The target was a small, cysteine-rich protein containing a DUF1272 domain, and the binder was a 122-residue nanobody.

Target sequence: MLQLRPNCECCDRDLPPEARDAMICTFECTFCADCSETRFKGACPNCGGELVRRPIRPADKLKKYPPSQDRIRKPHPECAAA

Starting nanobody: QVQLQESGGGSVQPGGSLTLSCAASGYTDSIARMGWFRQAPGKENEGVAAILISNGIPTYADSVKGRFTISRDNAKDTVYLRMNSLKPEDTAIYYCASWVFDPHIRDADVYWGQGTQVTVSS

Modelled complex:
């Protein structure tokens, strides 16, 4: 099931389930659109694959299928220190 | 699982050049990226450069763009940081890093070298 991660791995900005600017790779590493475009040029820094807009889970599904609460930051040379 | 060994650090005068090497060993097939951070005395770690292993596309911090070049040689699992036009503010311990992606946790483990000192002073 698609993980809806709570934050941009690069800048730590909140990306709630309804965010229209959350970007994911095929393994669901999650970045905001600004970091994806300006820092990574659309390529996931963890796997090298494309970053695409994350689908929005319908609100009525969030009670049974809640978002992830795991805030993930990794050191990336393109990002401020975590 | 992954061990990183830096080499090539040393002392140079301003305007000089150095090339750092980082050799990876162990379970290197899962390395997606390798790169460099640096830490100057009294400062936080600063990203320097990284390279995607699959396609060789590099990224650079703005402070080093145009002066530093990251590359991966045709010998497997080694990256280089060629540093030209060195300035005193480039003085730091330089750390090699590798991003080892684990698809089971959908996250990268980051492995670090021990660091190599670069000193730029007259």
């Amino acid at each position: 099931m698609l993980q809806l991660r709570p934050n941009c791995e690069c800048c730590d900005r909140d990306l709630p389930p309804e965010a229209r600017d959350a970007m994911i790779c095929t393994f669901e590493c999650t970045f905001c659109a600004d970091c994806s475009e300006t820092r990574f040029k659309g390529a996931c820094p963890n796997c090298g694959g494309e970053l695409v807009r994350r689908p929005i889970r319908p609100a009525d599904k969030l009670k049974k299928y809640p978002p992830s609460q795991d805030r993930i930051r990794k050191p990336h040379p393109e990002c401020a220190a975590a | 699982q992954v061990q990183l060994q830096e080499s090539g650090g040393g002392s140079v005068q301003p305007g000089g050049s150095l090339t750092l090497s980082c050799a990876a060993s162990g379970y290197t097939d899962s390395i997606a990226r390798m790169g460099w951070f640096r830490q100057a005395p009294g400062k936080e770690n600063e990203g320097v450069a990284a390279i995607l292993i699959s396609n060789g596309i590099p990224t650079y911090a703005d402070s080093v763009k145009g002066r530093f070049t990251i590359s991966r040689d045709n010998a497997k699992d080694t990256v280089y940081l060629r540093m030209n036009s060195l300035k005193p503010e480039d003085t730091a311990i330089y750390y090699c890093a590798s991003w080892v992606f684990d698809p089971h946790i959908r996250d990268a483990d980051v492995y670090w070298g021990q660091g190599t000192q670069v000193t730029v002073s007259s």

The site on the target consisted mostly of loops, including F27, the stretch from A43 to G48, and K74 to H76, with the helical P77 and E78 alongside. Nanobody residues are numbered sequentially rather than by an antibody scheme. Every structure and binding effect described here was a computed estimate, not a measurement.

## Variant 1: R33→H and P103→G

In the binder's CDR1, R33 lay against the target's P45, hydrogen-bonded to H76 and formed a salt bridge with E78. P103, in CDR3, rested on the target's F27. The predicted effect of the two mutations on affinity was detrimental, and the starting sequence remained the working design. No reliable binding mode emerged. Glycine may have loosened CDR3, but either mutation could have been responsible.

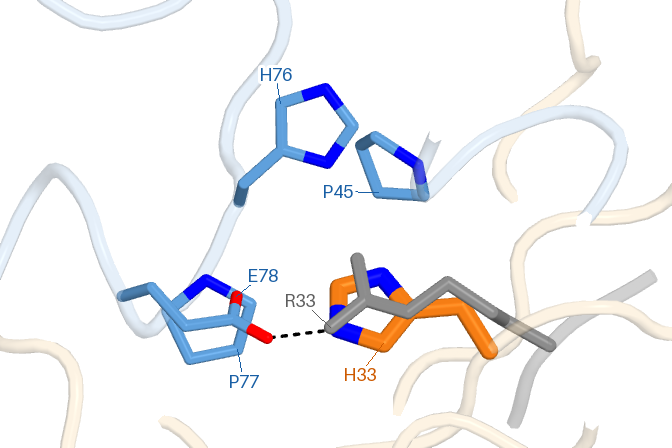
R33→H near the target's P45, H76, P77 and E78, with the old side chain gray, the new one orange and target residues blue. The close-ups each come from a single predicted structure, whose polar contacts are dashed; some don't hold up in repeat predictions, and the text doesn't count them.

## Variant 2: L52→I

L52, in CDR2, sat against the target's G48. The L52→I mutant was expected to bind about as well as the working design and was not kept. Isoleucine, similar in size and hydrophobicity, preserved that contact, although the binder's R106 slipped off the target's F27.

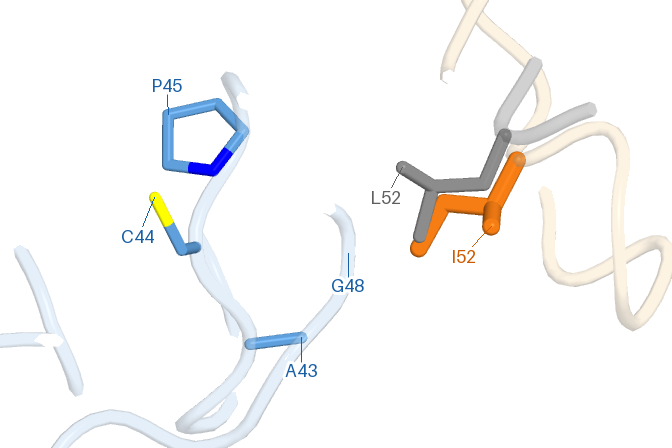
L52→I beside the target's A43, C44, P45 and G48.

## Variant 3: L52→S

Next, the leucine touching the target's G48 became a small, polar serine. With L52→S installed, the nanobody was modelled as an equivalent binder, so leucine stayed. Serine made no lasting contact, suggesting that this packing contributed little. Elsewhere, the binder's R33 lost its bond to the target's H76, and its D107 traded the target's K74 for R5 and N46.

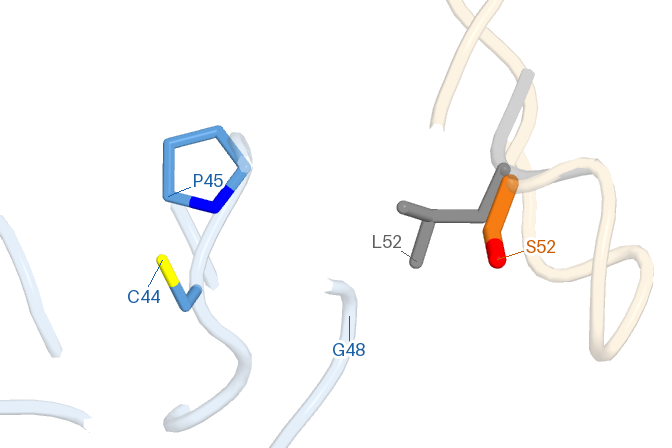
L52→S beside the target's C44, P45 and G48.

## Variant 4: L52→Y and R106→K

Another mutation of the leucine at the target's G48 was paired with one in CDR3, where R106 touched the target's F27, salt-bridged to E28 and hydrogen-bonded through its backbone to R5. When both were introduced, predicted binding was essentially unchanged, and neither was kept. Tyrosine reached the target's P45 and bonded to the C44 backbone, while lysine retained both polar interactions but lost F27. Gains and losses may have cancelled.

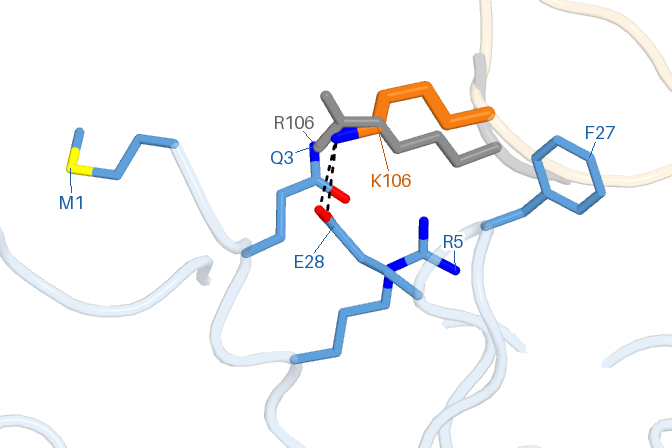
R106→K among the target's M1, Q3, R5, F27 and E28.

## Variant 5: D107→T

In CDR3, D107 contacted the target's I72 and formed a salt bridge with K74, but also lay near the negatively charged E9. The computed affinity of the D107→T variant came out ahead, and it became the working design. Threonine still leaned on K74. Relief from repulsion by E9 plausibly outweighed the lost salt bridge.

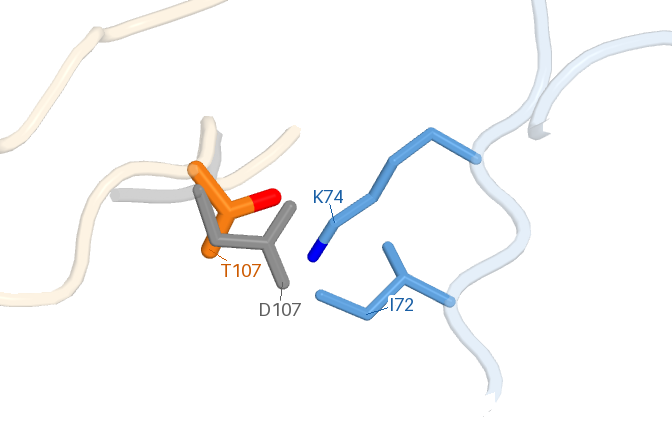
D107→T beside the target's I72 and K74.

## Variant 6: R33→D and S54→G

R33→D reversed the charge of the residue engaging the target's P45, H76 and E78, while S54, in CDR2, had no consistent partner. In the model, this pair seemed to hurt binding severely, and it was discarded. No dependable complex was found. Altered charge, a more flexible CDR2 or their combination could have been the cause.

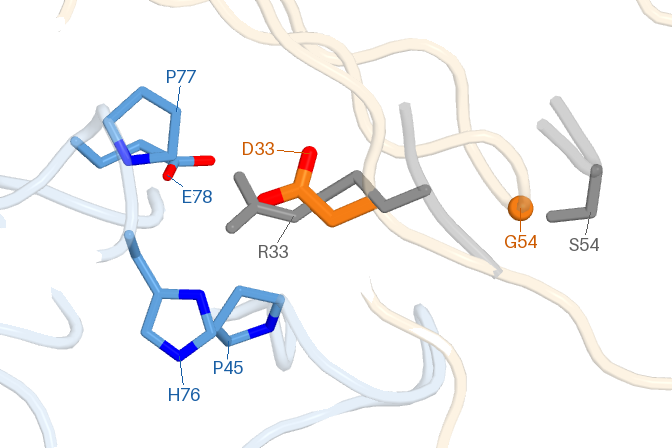
R33→D, from the variant also carrying S54→G, near the target's P45, H76, P77 and E78.

## Variant 7: L52→Q and R106→Y

L52 now only grazed the target's A43, C44 and G48, while R106 still engaged R5, F27 and E28. The predicted effect of replacing both was detrimental, leaving the working design in place. Glutamine remained peripheral, and tyrosine kept only the F27 contact. Since position 52 had tolerated varied side chains, losing the polar interactions at 106 was the likelier cause, though this was not isolated.

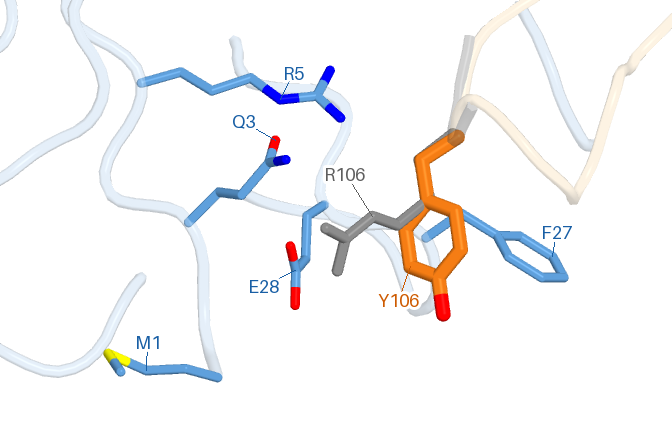
R106→Y among the target's M1, Q3, R5, F27 and E28.

## Variant 8: R33→D and D109→S

The arginine facing the target's P45, H76 and E78 again became aspartate, this time alongside a mutation of D109, a CDR3 residue without a stable target contact. The double mutant was expected to bind far more avidly and became the working design.

The nanobody shifted on the target. D33 packed against and hydrogen-bonded to the target's H76, despite the like charge of E78 nearby, and S109 remained unengaged. The binder's A32, A50 and L52 gained contacts with the target's N46, E78 and F40, respectively. Meanwhile, its F37 left P75 and H76, and its T59 lost a hydrogen bond to E78. The shorter side chain at 33 may have allowed this new fit, but the contrast with variant 6 showed that the accompanying mutation mattered, so neither change could be credited alone.

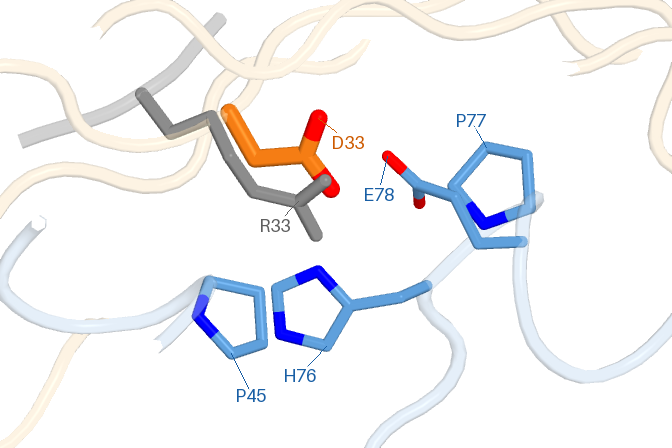
R33→D near the target's P45, H76, P77 and E78.

## Variant 9: N55→Y

N55, in CDR2, brushed the target's F40, K41 and A43. With N55→Y installed, the nanobody was predicted to be a far inferior binder, and asparagine stayed. The variant could not be placed with confidence. The bulky ring may have crowded the target loop or disturbed the turn of CDR2.

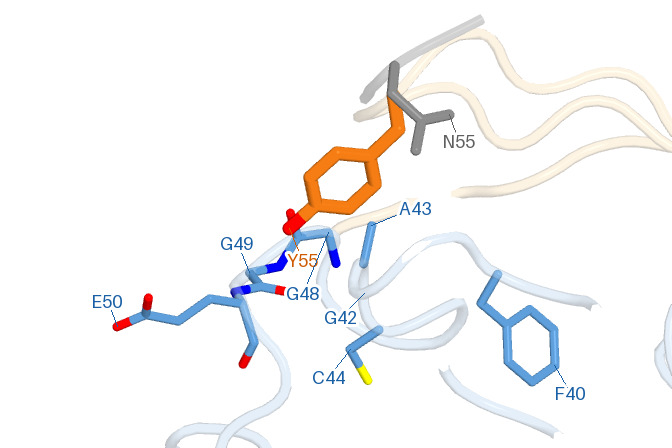
N55→Y, overlaid on the earlier design's pose, near the target's F40, G42 to C44 and G48 to E50.

## Variant 10: F101→Y

F101, in CDR3, nestled against the target's F27 and C47. When F101→Y was introduced, modelled binding was greatly weakened, and the mutation was dropped. No convincing complex formed. Tyrosine adds only a hydroxyl, so this nonpolar patch probably lacked room or a hydrogen-bonding partner for it.

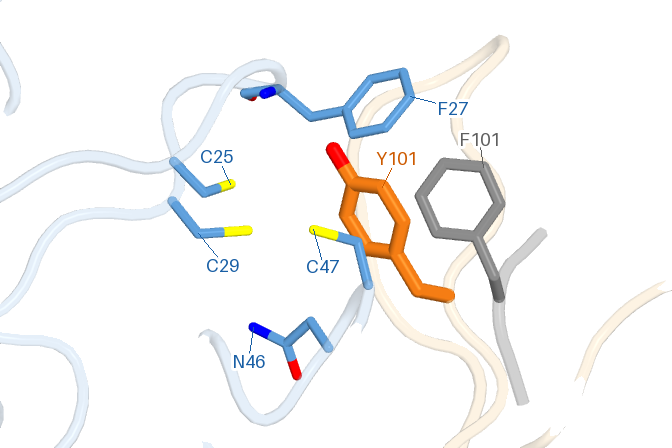
F101→Y, overlaid on the earlier design's pose, among the target's C25, F27, C29, N46 and C47.

## Variant 11: T59→I

T59, in CDR2, lay against the target's E78. The predicted affinity of the T59→I variant came out far behind, so threonine stayed. Its placement was also uncertain. A larger, wholly nonpolar side chain may have been ill suited to a charged neighbor.

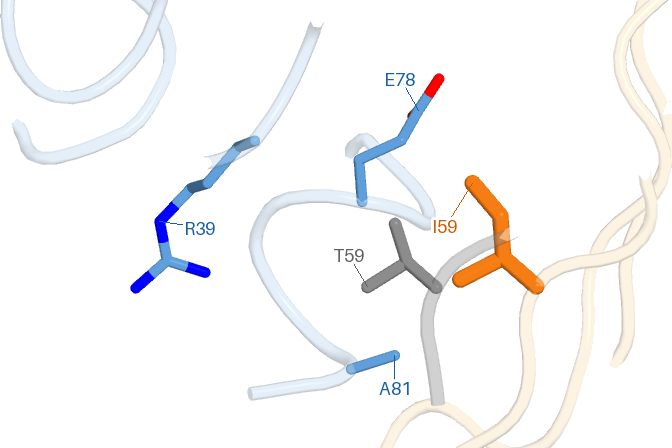
T59→I near the target's R39, E78 and A81.

## Variant 12: S54→N

Since the shift, S54 had rested on the target's G48. In the model, S54→N seemed not to matter for binding, and it was not adopted. Asparagine only skimmed G48, suggesting that this contact was of little importance.

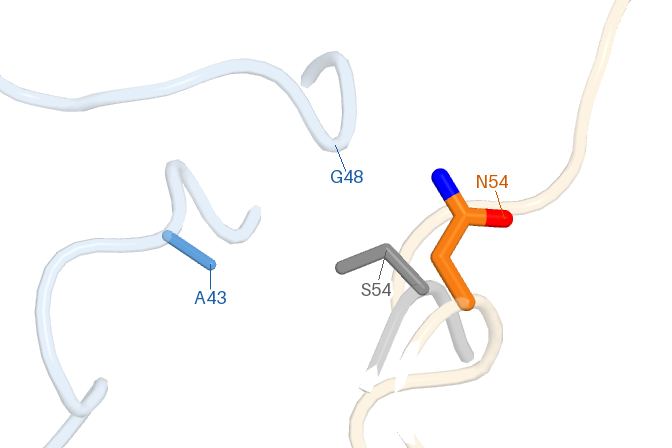
S54→N beside the target's A43 and G48.

## Variant 13: D33→E

D33→E lengthened the side chain packed against and bonded to the target's H76, without changing its charge. The computed effect on affinity was detrimental, and aspartate stayed. Glutamate kept the hydrogen bond and remained near the target's E78, but lost the packing. The binder's F37 regained P75 and H76, and its T59 bonded to the target's R39 backbone, but its T107 lost a hydrogen bond to K74. The extra methylene probably spoiled a close fit.

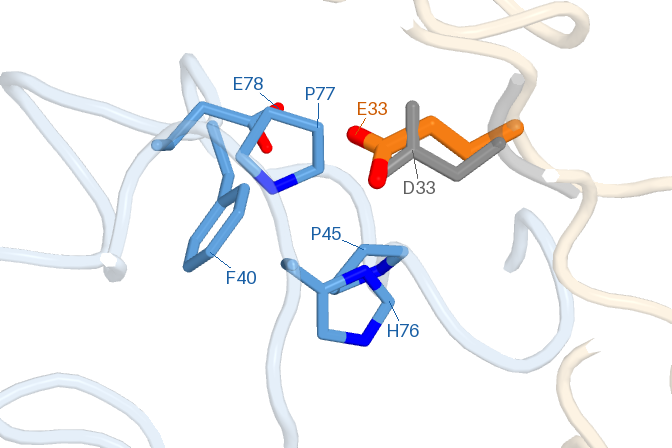
D33→E among the target's F40, P45, H76, P77 and E78.

## Variant 14: D33→S and A108→S

Serines replaced both D33, the partner of the target's H76, and A108, which sat against the target's N46. This mutant was expected to bind far less avidly and was set aside. S33 lost H76 and merely grazed P77 and E78. S108 hydrogen-bonded to N46, while the binder's T107 lost its own bond there, and the packing around the target's F27 and C47 rearranged. Losing H76 was a plausible cause, although S108 may have contributed.

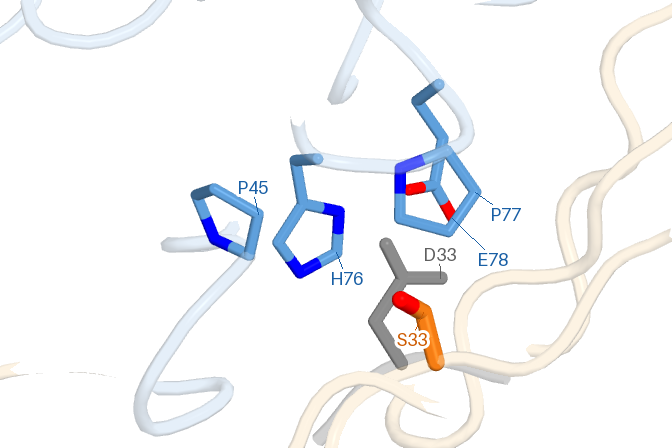
D33→S near the target's P45, H76, P77 and E78.

## Variant 15: S30→T

S30, in CDR1, made only glancing contact with the target's C47. With S30→T installed, the nanobody was predicted to be an equivalent binder, and serine stayed. Threonine touched C47 just as lightly, so its extra methyl group apparently added nothing.

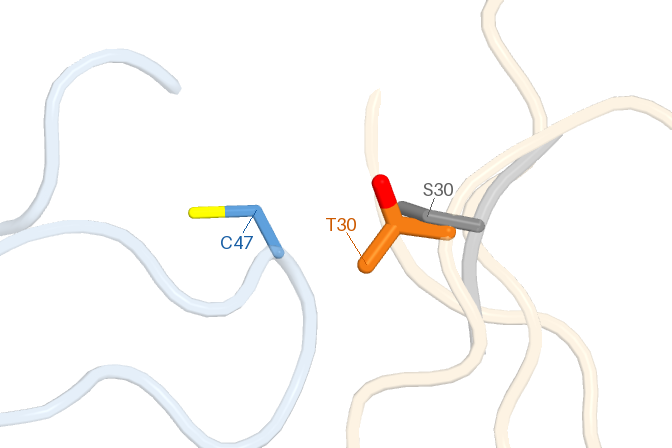
S30→T beside the target's C47.

## Variant 16: D33→E and T107→I

D33 held the target's H76, and T107 hydrogen-bonded to its N46 and K74. When both mutations were introduced, predicted binding was greatly weakened, and neither was kept. The nanobody shifted, with E33 bonding to H76 and salt-bridging to K74, while I107 touched only the target's I72. Several contacts from CDR1 and CDR2 disappeared, although CDR3 gained others. The decline exceeded that of D33→E alone, suggesting that threonine's hydroxyl mattered.

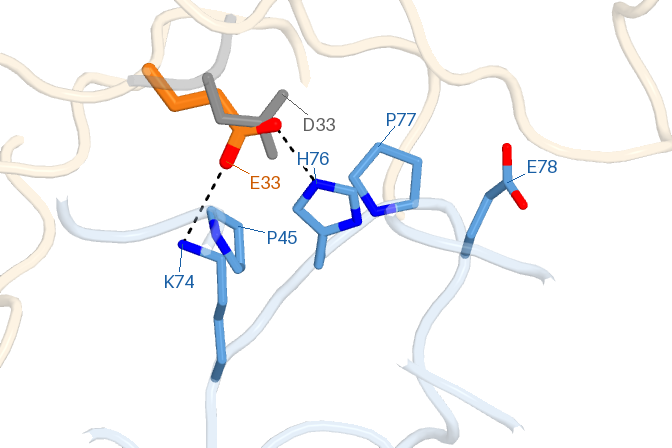
D33→E near the target's P45, K74, H76, P77 and E78.

## The resulting design

Variant 8 was the best overall, carrying R33→D, D107→T and D109→S. Its interface was modelled with confidence, and its predicted binding far exceeded that of the starting nanobody.

Final sequence: QVQLQESGGGSVQPGGSLTLSCAASGYTDSIADMGWFRQAPGKENEGVAAILISNGIPTYADSVKGRFTISRDNAKDTVYLRMNSLKPEDTAIYYCASWVFDPHIRTASVYWGQGTQVTVSS

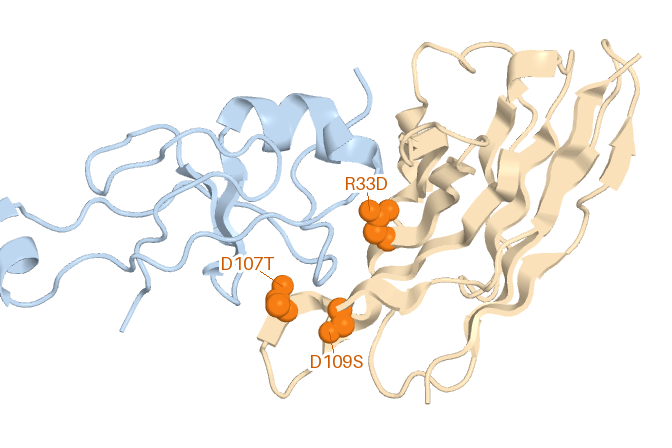
The whole final complex, with the target pale blue, the binder pale orange and side chains differing from the start as orange spheres.

## What the target wants

The predictions favored phenylalanine at binder position 101, against the target's F27 and C47, and neutral, hydrogen-bonding threonine at 107, reaching N46 and K74. At 33 they favored a short aspartate against the target's H76, in the company of S54 and S109. The binder's W99 covered the target's P75 to P77 but was never varied. Positively charged residues appeared suitable at 106, at least before the shift in pose.

Positions 30 and 54 accepted conservative polar changes, and 52 tolerated diverse side chains in the original pose. The predictions argued against tyrosine at 55 or 101, isoleucine at 59, glutamate at 33 and, less cleanly, isoleucine at 107. Glycine at 54 or 103 appeared only in pairs that fared poorly. Overall, a close fit seemed to count for more than added bulk or salt bridges.